The target is a phosphate ABC transporter substrate-binding protein from Alteromonadaceae.

Target sequence: MKSHTTFMFLCFYFVMSGVFANEENNAIVVVANTQDRSIQLTRQQVRNLFMGGTVPFDLQAIALPPDNQTRVLFNTKVVGLTESRIQSYWAQMRFTGRKQAPKEADSESMVLKYLEKHEGSVGYLPASISIPDGLTVIYSIR

Starting nanobody, numbered sequentially along the chain: DVQLVESGGGLVQPGGSLRLSCAASESGVRFVEMAWYRQGPGEQRELVAVIVSPTFTTYADSVKGRFTISRDNAKNMVYLLMSNLRPEDTAVYYCNREDENPWGQGTQVTVSS

All structures and outcomes described here are computed predictions, and none comes from an experiment.

The binder's V32, in CDR1, rests against A101 and E104 in a target loop. After V32->G, is the binder predicted to attach better than before?

No, it is predicted to attach less well, and the parent sequence stays. The mutant has no reliable modelled pose. Glycine removes the side chain and loosens the backbone, so valine probably both supplies contact and steadies CDR1.

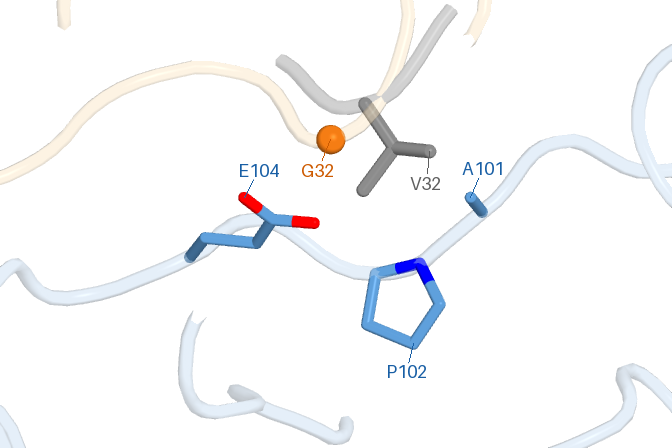
V32->G beside target A101, P102 and E104, with the old side chain in gray, the new one in orange and target residues in blue. Each close-up shows one of several predicted models, with close polar atoms joined by dashes; the text goes by what most predictions agree on, which may be fewer bonds.

D99, in the binder's CDR3, lies against target Q100. Relative to the parent sequence, would D99->S be expected to raise or lower binding?

Neither; it would likely leave binding about the same, and the mutation is not kept. S99 makes no lasting contact with the target, which suggests that the aspartate's charge and its contact with Q100 contribute little.

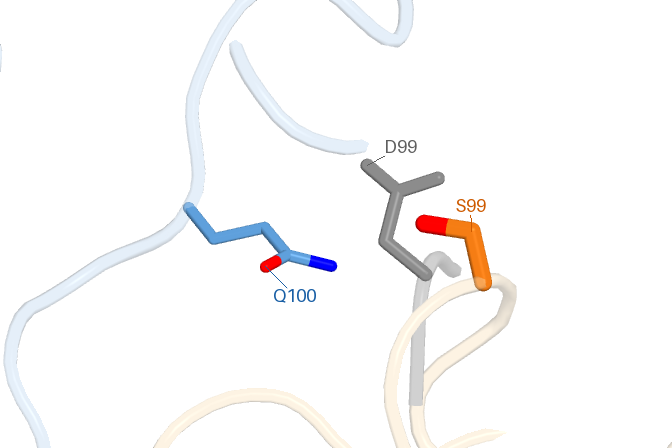
D99->S shown with target Q100.

In CDR2, the binder's S53 hydrogen-bonds to Q87 on a target helix. Is the S53->G mutant predicted to enhance binding?

Yes, predicted binding is enhanced, and this mutant becomes the parent sequence. G53 has no stable contact of its own, but the binder's P54 now meets target Q87, V52 reaches target R94, and E33 reaches target Q100. Glycine may let CDR2 settle more closely against the helix, a fit apparently worth more than the hydrogen bond.

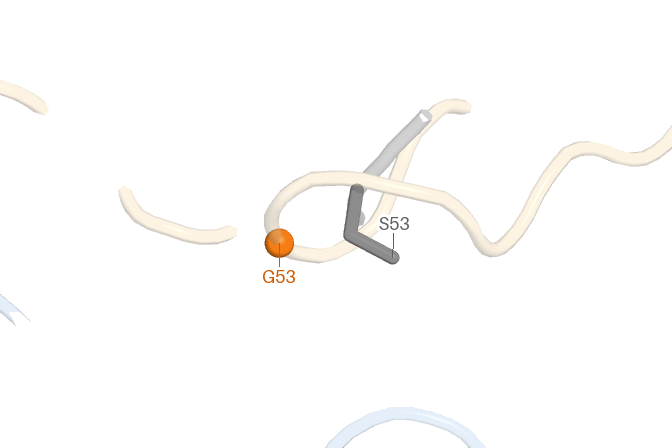
S53->G with the old binder laid onto the new pose and no target residue close enough to draw.

The binder's V50, also in CDR2, touches R94 on that target helix. Is V50->I expected to weaken or strengthen binding?

It is expected to strengthen binding, and it joins S53->G in the parent sequence. I50 keeps the R94 contact and also reaches target F95, as the binder's F56 now does. The slightly longer side chain probably fills space beside the arginine's hydrocarbon stem and the aromatic ring.

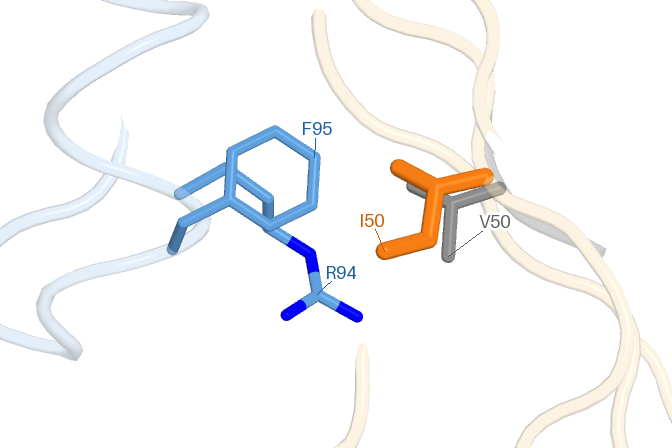
V50->I shown with target R94 and F95.

V29, in the binder's CDR1, nestles among target I62, K103, A105 and Y114. What happens to predicted binding if we go with V29->I?

It gets much weaker, so valine stays. I29 still touches target K103, A105 and Y114, but trades I62 for M110. Farther away, the binder's F56 shifts from target F95 to S88. This largely nonpolar pocket seems to fit valine closely, so even one extra carbon may push the binder out of position.

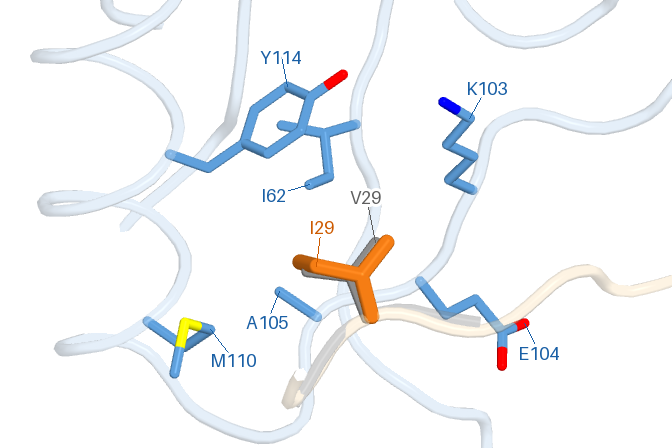
V29->I among target I62, K103, E104, A105, M110 and Y114.

The binder's F56, in CDR2, leans on A91 and F95 of the target helix. Hypothetically, would F56->T make predicted binding worse or better?

Worse, and the parent sequence is unchanged. T56 only grazes target A91, and the binder's P54 loses its contact with target Q87. A short, polar threonine probably cannot cover this hydrophobic surface as the aromatic ring does.

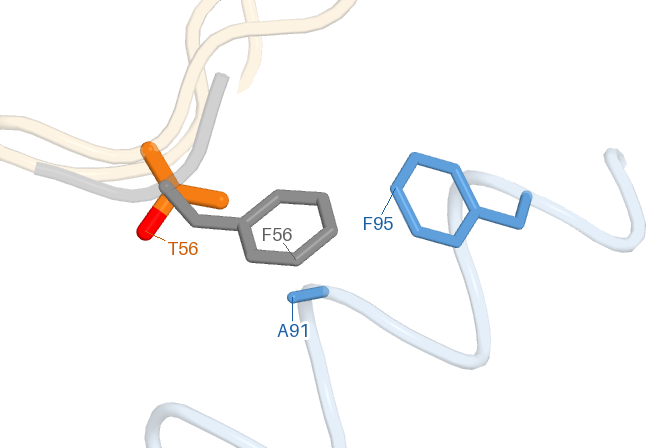
F56->T shown with target A91 and F95.

G28, in the binder's CDR1, forms a backbone-to-backbone hydrogen bond with target D106. After G28->L, does the modelled binder attach better than before?

No, it is predicted to attach far less well, and glycine is retained. No dependable pose emerges for the mutant. Leucine may crowd the spot where the backbones meet, or disfavor a backbone shape that glycine adopts easily.

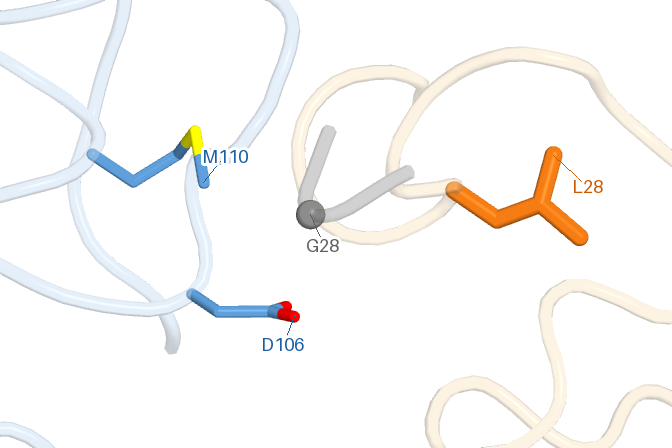
G28->L laid onto the earlier design's pose, with target D106 and M110.

In the current parent sequence, CDR3 residue D99 only brushes target Q100. Would D99->A be expected to raise or lower binding?

Lower it, most likely, so it is dropped. A99 has no persistent target contact. The binder's R97 gains a backbone hydrogen bond to target R94 and E98 gains a hydrogen bond to target Q100, while F56 loses target F95. These contacts do not clearly explain the decline. Since serine is tolerated in an earlier parent sequence, a polar side chain may help CDR3 keep its shape.

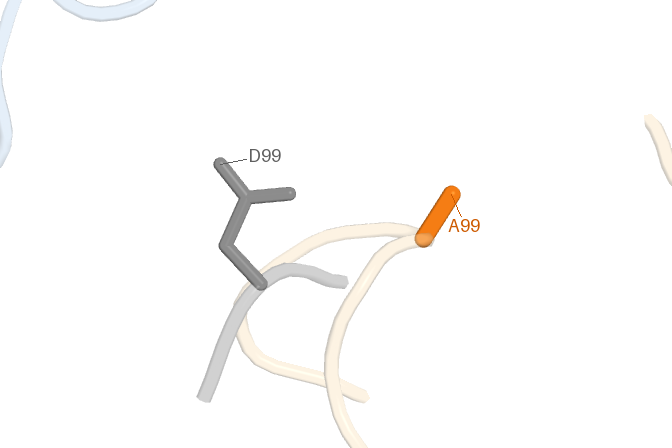
D99->A with the old binder laid onto the new pose and no target residue near enough to draw.

The binder's E26, in CDR1, makes only glancing contact with target Y114 and H118. Is the E26->Y mutant predicted to enhance binding?

No, it reduces predicted binding and is set aside. Y26 hydrogen-bonds to target D106, but the binder's V29 loses target Y114, and R30 loses its salt bridge with target E104. The bulky ring seems to gain its bond at the cost of disturbing the rest of CDR1.

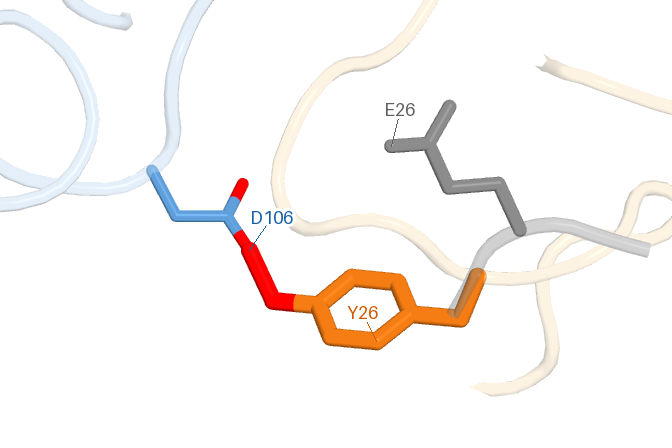
E26->Y with the old binder laid onto the new pose, shown with target D106.

R97, in the binder's CDR3, lies along target Q100. Is R97->A expected to weaken or strengthen binding?

It is expected to weaken binding greatly, and arginine stays. A97 makes a backbone hydrogen bond with target Q100. The binder's E33 gains a salt bridge with target R94 but loses its hydrogen bond to the backbone of target A101, and T58 comes off target F95. Arginine may therefore help organize its surroundings, perhaps by holding the oppositely charged E33 in place.

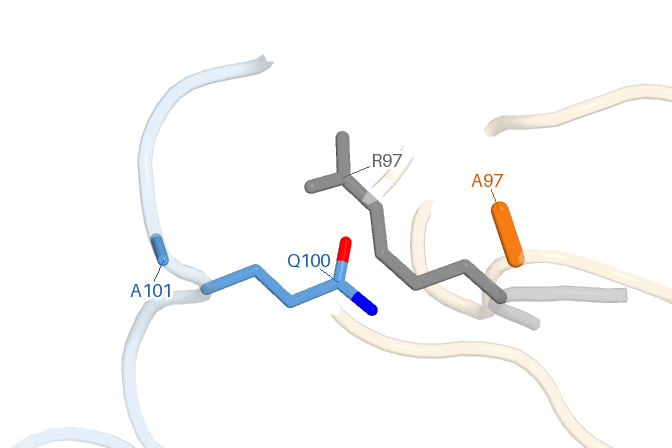
R97->A shown with target Q100 and A101.

Its CDR3 neighbor E98 has no consistent contact with the target. What happens to predicted binding if we go with E98->D?

It improves, and the mutation joins S53->G and V50->I in the parent sequence. D98 hydrogen-bonds to target Q100. Aspartate has the same charge on a shorter, less flexible side chain, which probably holds the carboxylate in a better position for that bond.

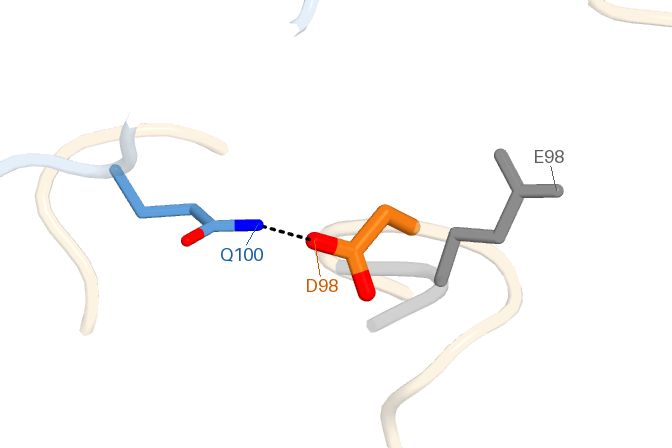
E98->D shown with target Q100.

The binder's E26 now rests on target Y114. Hypothetically, would E26->W make this binder worse or better in the predictions?

Worse, so glutamate remains. W26 touches target K103 and Y114, but the binder's V29 loses Y114, and F56 slides from target F95 toward Q87 and S88. As with tyrosine, a large ring here appears to interfere with the seating of V29.

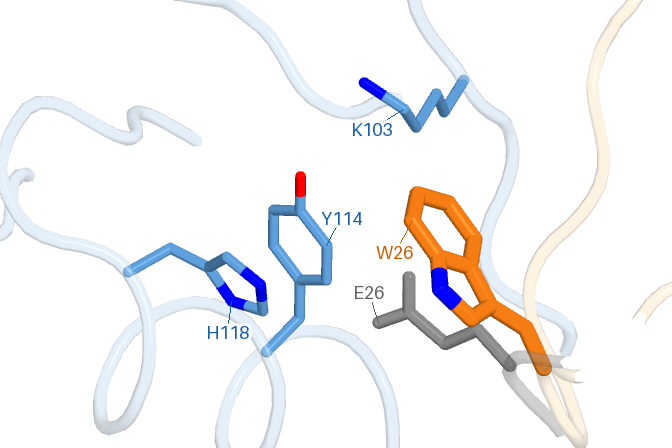
E26->W shown with target K103, Y114 and H118.

I50, in the binder's CDR2, sits against target R94. After I50->E, is the binder predicted to attach better than before?

No, about as before, and the parent sequence keeps isoleucine. E50 forms a salt bridge with target R94, while the binder's F56 and T58 both lose target F95. The charge pairing plausibly offsets the lost hydrophobic contact, leaving no net gain.

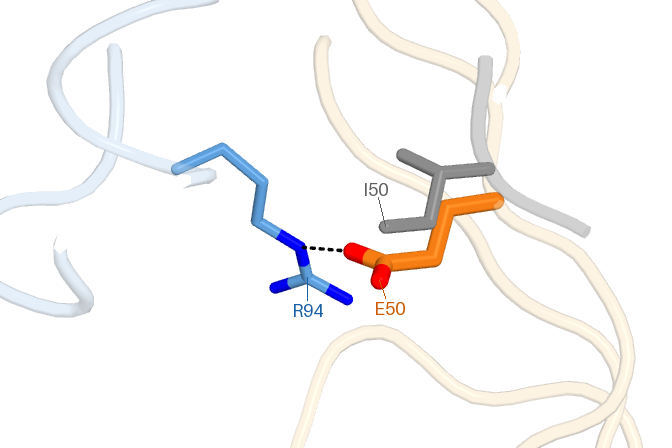
I50->E shown with target R94.

The binder's R97 still lies against target Q100. Relative to the parent sequence, would R97->L be expected to raise or lower binding?

Lower it sharply, most likely, and it is not adopted. The mutant cannot be placed on the target with confidence. Taken with the alanine result, this suggests that nonpolar bulk cannot replace arginine's reach, charge or hydrogen-bonding ability.

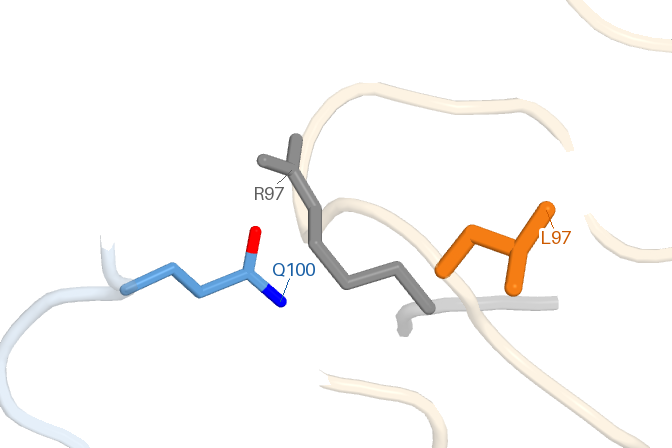
R97->L shown with target Q100.

E33, in the binder's CDR1, touches target R94, Q100 and A101, and hydrogen-bonds to the backbone of A101. Is the E33->Y mutant predicted to enhance binding?

No, it reduces predicted binding severely, and the parent sequence stands. The modelled complex has no trustworthy pose. Tyrosine is probably too large for this spot between the target's helix and loop, and it lacks the carboxylate that accepts the backbone hydrogen bond.

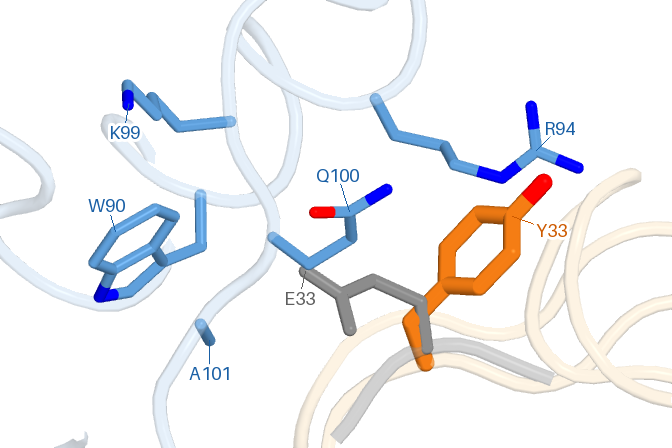
E33->Y laid onto the earlier design's pose, with target W90, R94, K99, Q100 and A101.

The best design overall carries V50->I + S53->G + E98->D. It is predicted to bind far better than the starting nanobody, with a confidently modelled interface.

Final sequence: DVQLVESGGGLVQPGGSLRLSCAASESGVRFVEMAWYRQGPGEQRELVAIIVGPTFTTYADSVKGRFTISRDNAKNMVYLLMSNLRPEDTAVYYCNRDDENPWGQGTQVTVSS

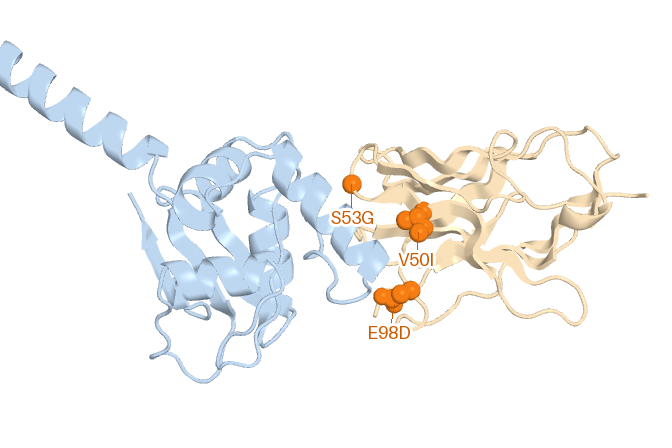
The whole final complex, with the target in pale blue, the binder in pale orange and the side chains that differ from the start as orange spheres.

So what does this target want from a binder?

Along the target loop from Q100 to D106, the predictions favor a close fit supported by backbone hydrogen bonds. In CDR1 that means glycine at 28 against target D106, valine at 29 in the pocket of target I62, K103, A105, M110 and Y114, valine at 32, and glutamate at 33 bonded to the backbone of target A101. The binder's R30, though untested by mutation, adds a backbone bond to target E104 and salt bridges with E104 and D106. In CDR3, the predictions favor arginine at 97 and the short, acidic aspartate at 98, both meeting target Q100, with aspartate or serine at 99.

On the target helix from Q87 to F95, they favor mostly hydrophobic contact from CDR2. Phenylalanine at 56 covers target A91 and F95, supported by the binder's V52, P54 and T58, with glycine at 53 apparently easing the fit. Binder position 50 accepts either isoleucine or glutamate against target R94.

The predictions argue against added bulk at binder positions 26, 28, 29 and 33, against trimming V32 or F56, and against nonpolar replacements for R97 or D99. A new hydrogen bond or salt bridge appears to help only when the surrounding contacts survive it.